# Fitting a helical minibinder to an L7Ae family protein

The starting design is an 83-residue minibinder that lays its first and third helices against a ribosomal L7Ae/L30e/S12e/Gadd45 family protein from Candidatus Stercoripulliclostridium.

Target: MKQSIIDLLSADKVIGLRQVNRGIGDDAIRCVLIAADTEERIRRELTALCRSRGVPVRFVPSKEELGKAVGIDVDCATVGILKVRSAVSANGLSTETK

Starting design: SPAESALRLAERWAAAWLRIVRQYGSREAVREYRRRVARYRRRIRRLRAQGRTERAMALIASMLDDLEEMLERVIEAEDRQQQ

Here is the predicted structure of the unmutated complex.
């Protein structure tokens, strides 16, 4: 049903609250991971934004663990999983007669 | 090995998520969470002992997803109470 967290951690992503907010505004994000120990105000605001845009949210235990999982040496409150580019559509052509 | 690394991650995350379930969840939620972790750990250990690495990896992934879903419900319930 939903993509596994392990698979999401390996996907292309943007890191940090500024990049995630920007990506949501650009309609470029398909899932947001949030560290559960992020300040409650920030967590609720980001979750509400995601809900309003139909972007799924998944929780990671802590900023330390999210930072480790994405390969940076600092704490990380959130990452945005980038949308996968769709394959070229096979349909969409219409036939017209003269 | 990928399986050993995935298992270490799952153990750390399960422990860290438990703290949040304790903070926001009911006593019943904590008991169920612990029970599920114990069940996953036994099954994963058994598969690894049998050399069934791909099955163990799949079960580790399922464990993380299942536990994270329990965490979502606990956080959502807390957020509703705060409104």
């Amino acid at each position: 049903m939903k993509q596994s967290i392990i698979d999401l951690l390996s996907a292309d992503k943007v890191i940090g609250l500024r990049q995630v907010n920007r990506g949501i505004g650009d309609d470029a994000i398909r899932c947001v991971l949030i560290a559960a120990d992020t300040e409650e105000r920030i967590r609720r605001e980001l979750t509400a934004l995601c809900r309003s845009r139909g972007v799924p949210v998944r929780f990671v235990p802590s900023k330390e663990e999210l930072g480790k999982a994405v390969g940076i040496d600092v704490d990380c409150a959130t990452v945005g999983i980038l949308k996968v580019r769709s394959a070229v559509s096979a349909n969409g052509l219409s036939t017209e007669t003269k | 090995s990928p399986a050993e690394s995935a298992l270490r991650l799952a153990e750390r995350w399960a422990a860290a998520w438990l703290r949040i379930v304790r903070q926001y969840g009911s006593r019943e939620a904590v008991r169920e969470y612990r029970r599920r972790v114990a069940r996953y750990r036994r099954r994963i250990r058994r598969l690894r002992a049998q050399g069934r690495t791909e099955r163990a990896m799949a079960l580790i992934a399922s464990m993380l997803d299942d536990l994270e879903e329990m965490l979502e419900r606990v956080i959502e319930a807390e957020d509703r109470q705060q409104q």

On binder helix 1, W13, A16, W17 and I20 cover a nonpolar patch around target P61. Helix 3 runs across target F59 and presents acidic side chains to target K2, R43, R44 and R58.

All structures and outcomes here come from computational predictions of the interface, not from measurements. Each round mutates the best design so far, called the parent.

## Round 1

Binder L9 grazes target E65, and I75 rests on target F59. What does L9K+I75V do?

It is predicted to weaken binding greatly. K9 has no steady partner, while V75 meets target R43 and F59. Binder W13, W17 and E68 all lose target I5, which may explain the cost.

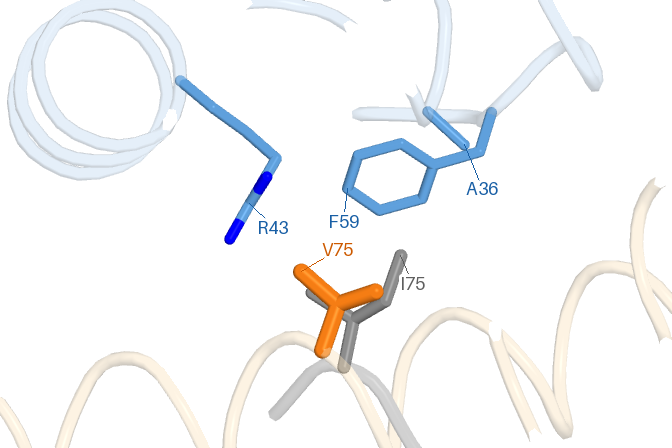
I75V with target A36, R43 and F59, showing the old side chain in gray, the new in orange and target residues in blue. Here and below, any dashes link polar atoms that lie close in one sampled model; the description keeps to bonds found in a majority of the models.

## Round 2

Binder I60 brushes target I6, and D79 forms salt bridges with target R43 and R44. How does I60F+D79E fare?

The calculation strongly disfavors it. F60 makes no lasting contact, and E79 only skims target R51. Keeping the charge does not keep the bridges, perhaps because glutamate is longer.

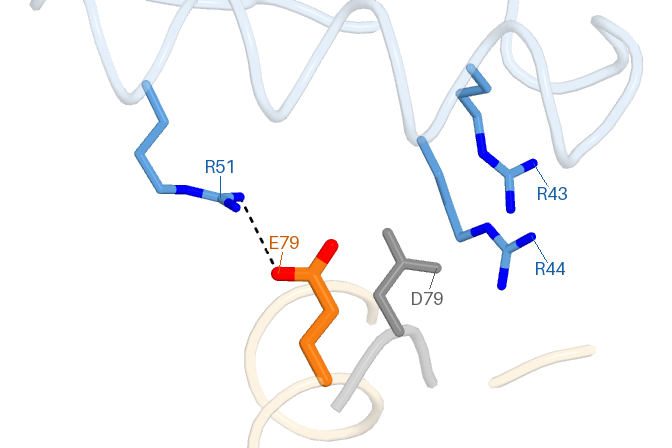
D79E with target R43, R44 and R51.

## Round 3

Binder W17 lies against target I5 and P61. E68 touches target I5, pairs with R58 and hydrogen-bonds to the F59 backbone. What follows from W17V+E68K?

The pair is predicted to be very damaging. No reliable pose emerges, so contacts cannot be read. Removing a large ring and placing a positive charge near target R58 could both contribute.

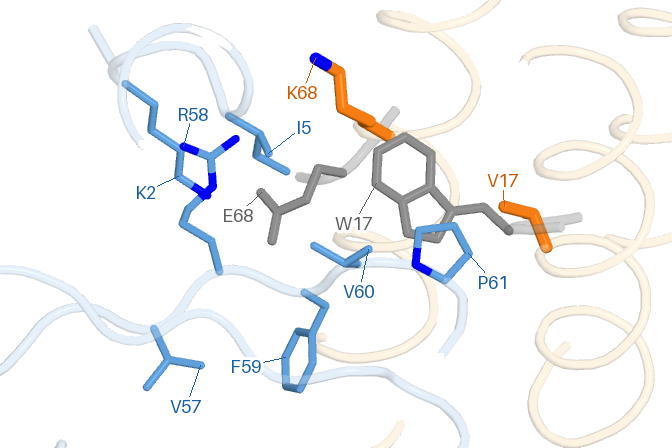
W17V+E68K with target I5, R58, F59 and P61.

## Round 4

Binder D65 engages target S4, R58 and the I5 backbone, while L71 leans on target F59. What about D65Y+L71M?

It is predicted to be tolerated, with little change, and the parent stays. Y65 lies on target K2, and M71 lacks a steady contact. Binder W17 trades target I5 for A36, F59 and V60, possibly offsetting the lost polar bonds.

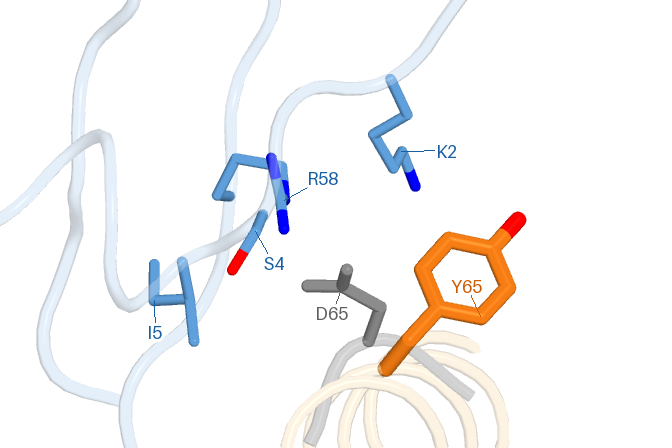
D65Y with target K2, S4, I5 and R58.

## Round 5

Binder R12 bridges to target E65 near target K68, and Q82 rests on target R44. Where does R12Y+Q82I lead?

By the model, this design is much less likely to bind. Y12 finds no regular partner, and I82 hardly reaches target R44. The lost salt bridge is a plausible cause, though neither mutation is tested alone.

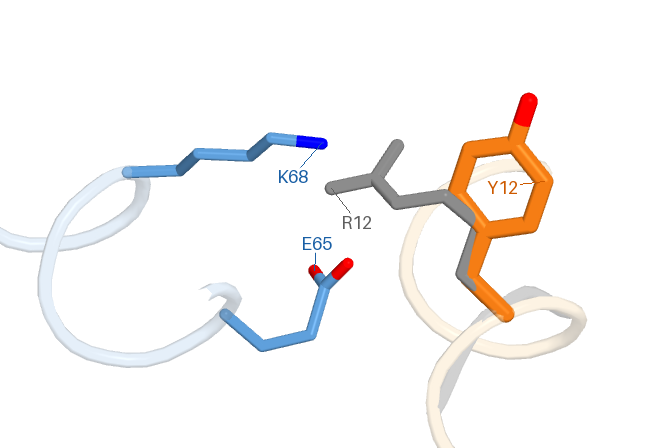
R12Y with target E65 and K68.

## Round 6

Binder L9 grazes target E65, A16 sits on target P61, and D79 pairs with target R43 and R44. What is the effect of L9T+A16R+D79H?

It is computed to be highly unfavorable. R16 gains salt bridges to target E64 and E65, T9 holds nothing steadily, and H79 merely rests on target R44. The gains apparently cannot repay the loss of D79's bridges.

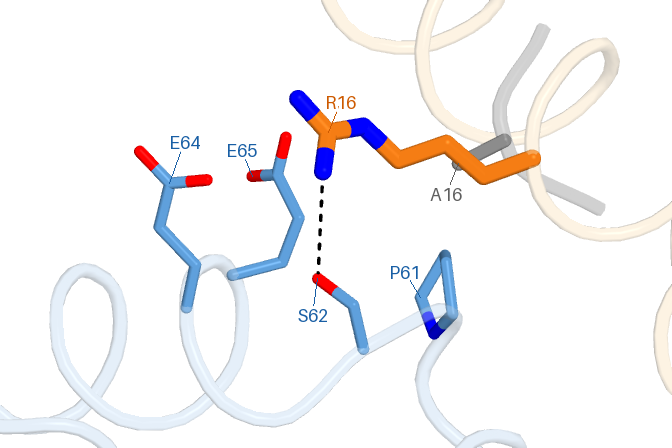
A16R with target P61, E64 and E65.

## Round 7

Binder R12 pairs with target E65 and D79 with target R43 and R44, while Q82 also touches R44. How does R12P+D79L+Q82M compare?

Binding is predicted to weaken sharply. The pose shifts, with P12, L79 and M82 meeting target P61, R51 and R44, respectively. Lost salt bridges and a proline within helix 1 are likely culprits.

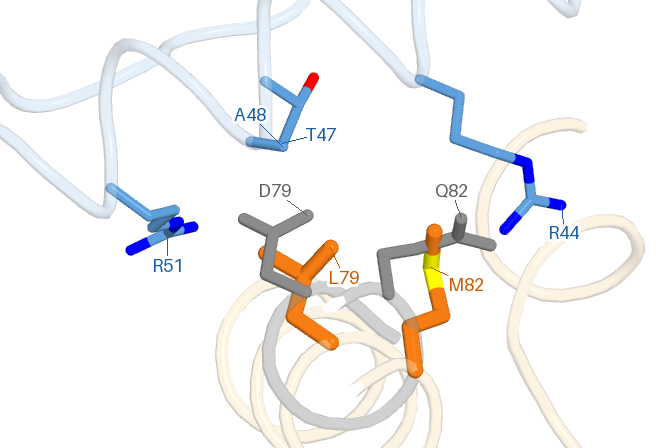
D79L+Q82M with target R44 and R51, the old binder laid onto the new pose.

## Round 8

Binder L64 contacts target I6, D65 engages target S4, I5 and R58, and Q82 meets target R44. What happens with L64W+D65S+Q82A?

The set is heavily disfavored by the calculation. W64 keeps target I6, but S65 and A82 disengage, and binder E68 loses its bond to the target F59 backbone. The bulky tryptophan may disturb the seating of helix 3.

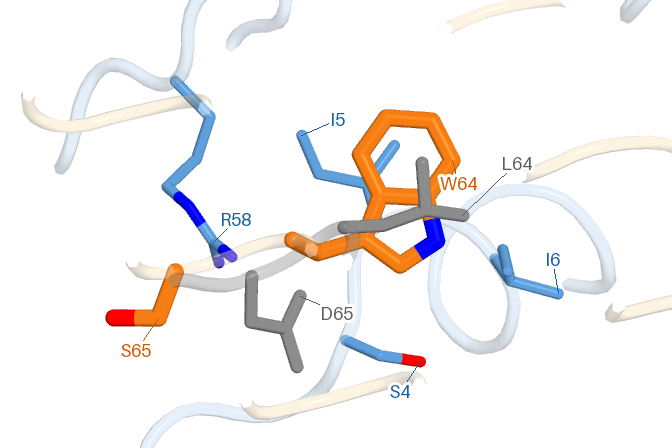
L64W+D65S with target S4, I5, I6 and R58.

## Round 9

Binder W17 covers target I5 and P61, while L71 and I75 both touch target F59. What does W17Y+L71M+I75L bring?

It is predicted to strengthen binding and becomes the parent. Y17 hydrogen-bonds to the target F59 backbone and lies against V60 and P61. M71 contacts target A36 and F59, and L75 target A36 and R43. Tyrosine's hydroxyl and the added nonpolar cover on A36 may both help, but credit cannot be separated.

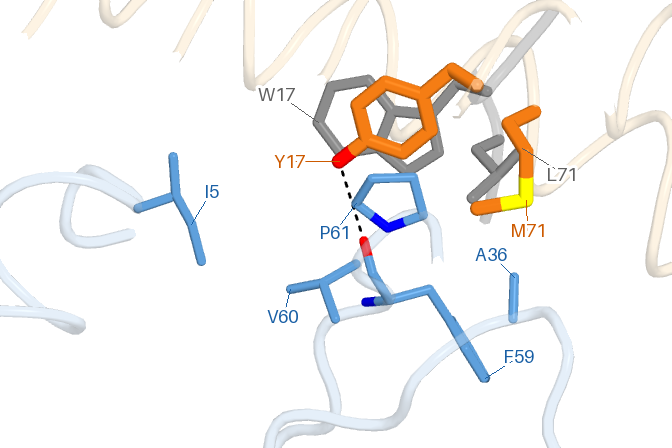
W17Y+L71M with target A36, F59, V60 and P61.

## Round 10

Binder L9 now brushes the target's own L9. D65 and E68 both pair with target R58, and also reach target K2 and F59, respectively. How does L9N+D65N+E68R fare?

The result is computed to be very unfavorable. N9 has no steady contact, N65 skims target S4, and R68 lies against target I5 and R58. Exchanging salt bridges for neighboring positive charges probably hurts.

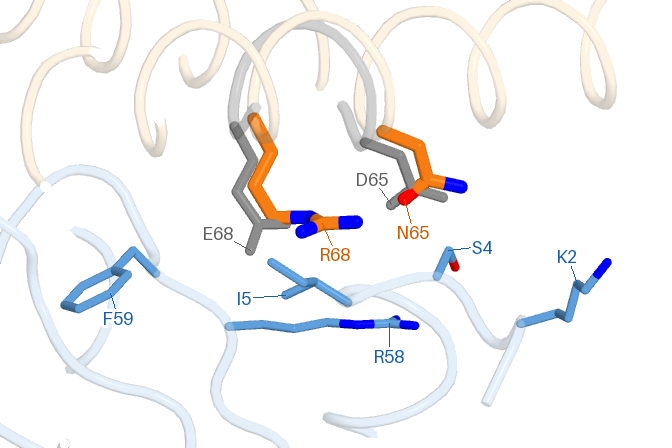
D65N+E68R with target S4, I5, R58 and F59.

## Round 11

Binder E68 holds target R58 and F59, D79 contacts target E40, R43 and R44, and R80 grazes R44. What comes of E68R+D79A+R80S?

The model makes binding far less likely. R68 again sits beside target R58, while A79 and S80 have no lasting contacts. Repulsion there and the lost bridge to target R43 may add up.

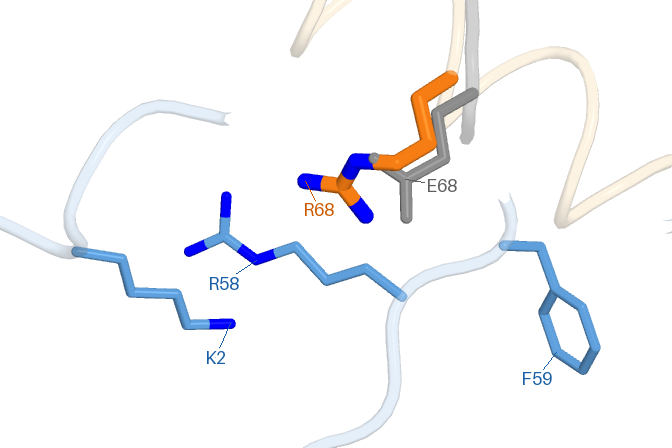
E68R with target K2, R58 and F59.

## Round 12

Binder E68 and E72 both lie against target F59, with E68 also bridging to target R58. What does E68W+E72W do?

It is predicted to be severely damaging. The binder cannot be placed with confidence, so crowding by the two large rings is only a guess.

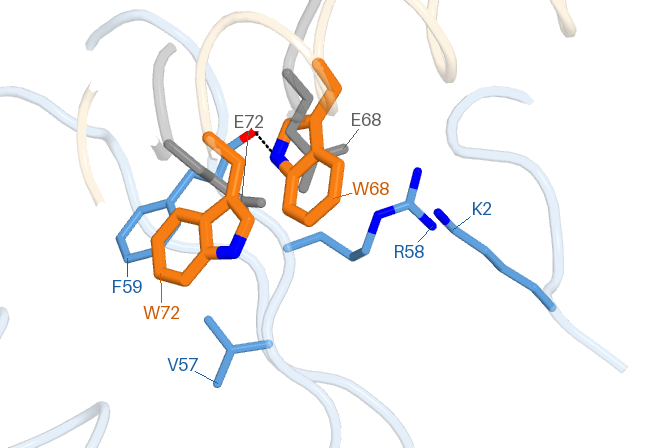
E68W+E72W with target K2, R58 and F59.

## Round 13

Binder L64 touches target I5 and I6, and E68 bonds to target R58 and the F59 backbone. What follows from L64V+E68S?

The calculation favors it, and it becomes the parent. V64 keeps both isoleucines, and S68 keeps the backbone bond without the salt bridge. Binder D65 regains target S4 and the I5 backbone, both lost in round 9. Smaller side chains may let helix 3 settle more comfortably.

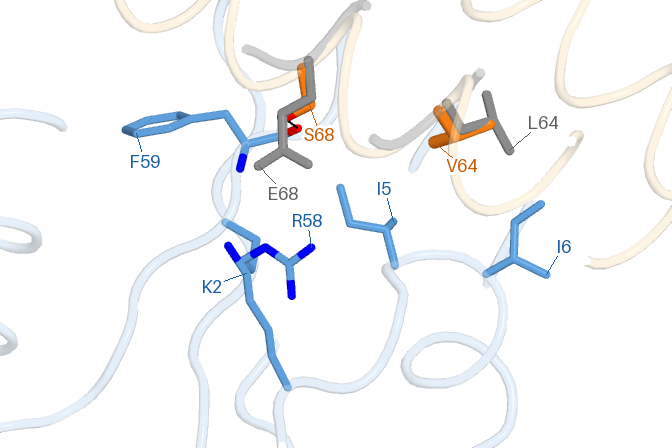
L64V+E68S with target I5, I6, R58 and F59.

## Round 14

Binder S68 bonds to the target F59 backbone, L75 rests on target A36 and R43, and D79 pairs with R43 near target E40. What about S68P+L75S+D79R?

This is predicted to weaken binding. P68 only brushes target F59, S75 and R79 disengage, and binder M71 and E72 lose their packing. Proline cannot donate a hydrogen bond and may distort the helix.

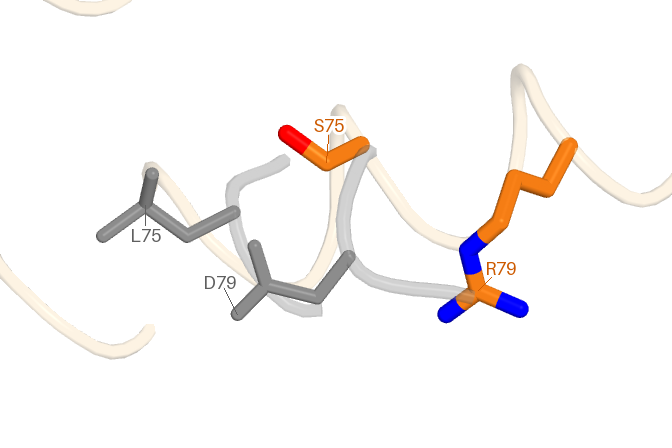
L75S+D79R, the old binder laid onto the new pose, with no target residue near enough to draw.

## Round 15

Binder A6 and Q82 lightly touch target I6 and E40, respectively, and I20 sits on target A36. How does A6L+I20G+Q82H compare?

Predicted binding is about the same, so the parent remains. L6 settles against target I6, G20 loses target A36, and H82 grazes target R44. The gains, including a bridge from binder D79 to R44, may balance the losses.

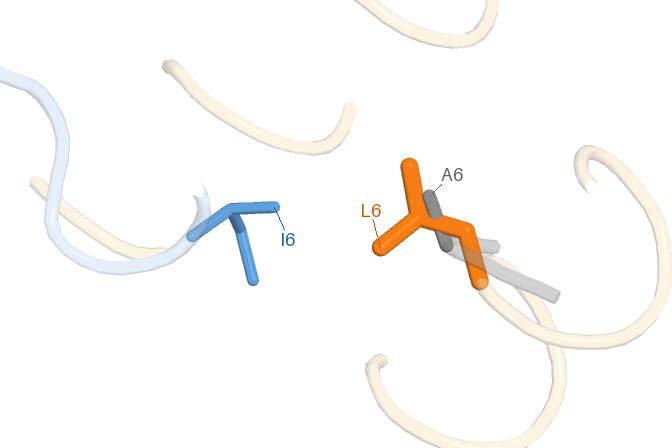
A6L with target I6.

## Round 16

Neither binder E11 nor E78 contacts the target steadily. What is the effect of E11N+E78W?

It is computed to be neutral and is not carried forward. N11 and W78 also lack steady contacts, which probably explains the indifference.

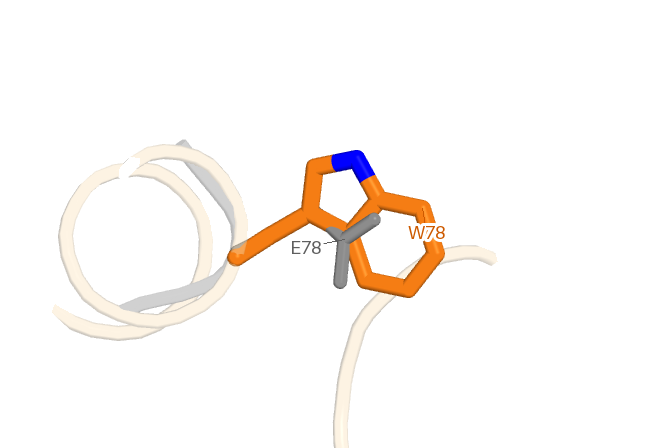
E78W, with no target residue near enough to draw.

## Round 17

Binder Y17 bonds to the target F59 backbone and covers V60 and P61, while D65 engages target S4, I5 and R58. Where does Y17I+D65Y lead?

The pair is disfavored by the calculation. The pose shifts, I17 keeps only target P61, and Y65 only target S4. Binder S68 also loses its backbone bond. Since round 4 tolerates D65Y, suspicion falls on Y17I, although the parent differs.

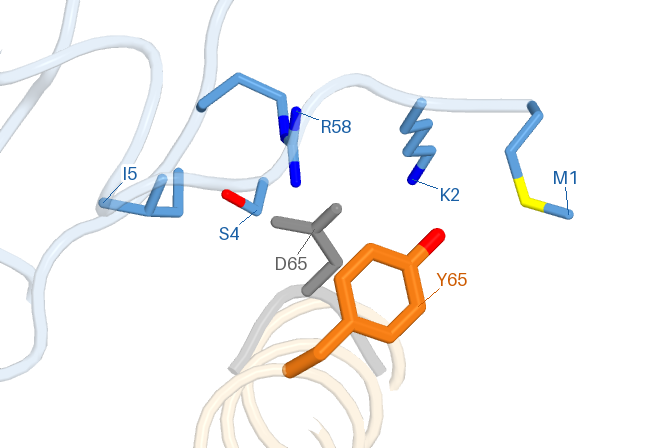
D65Y with target K2, S4, I5 and R58.

## The resulting design and what the target wants

The best design comes from round 13 and carries W17Y+L64V+E68S+L71M+I75L. It is predicted to bind far better than the start, with a confidently modelled interface.

Final design: SPAESALRLAERWAAAYLRIVRQYGSREAVREYRRRVARYRRRIRRLRAQGRTERAMALIASMVDDLSEMMERVLEAEDRQQQ

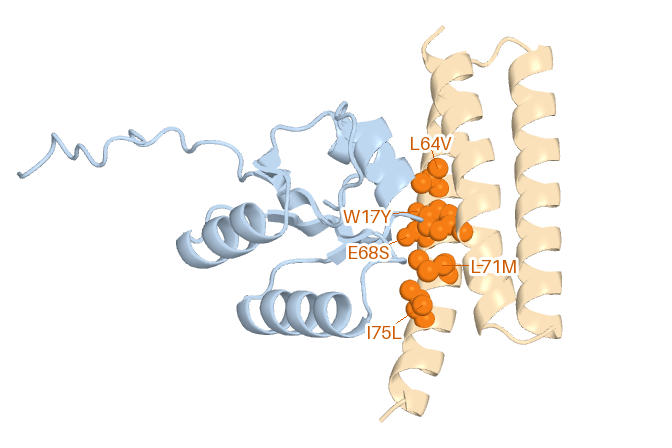
The final complex, with the target pale blue, the binder pale orange and side chains that differ from the start as orange spheres.

On helix 1, the predictions favor nonpolar cover for target V60 and P61, with a tyrosine at binder position 17 that also bonds to the target F59 backbone. Binder W13 makes broad contact here, though it is never varied. A small A16 fits against target P61, and R12 pairs with target E65.

On helix 3, they favor a compact nonpolar residue at 64 against target I5 and I6, together with a small hydrogen-bonding residue at 68. Binder M71 and L75 cover target A36 and its surroundings. Aspartate suits 79, opposite target R43: every replacement is disfavored, though always alongside other mutations. Binder D65 pairs with target R58 but appears more negotiable.

The predictions argue against positive charge or great bulk at 68, prolines within the contacting helices, and giving up the salt bridges at 12 and 79. Because every round combines mutations, these preferences remain inferences.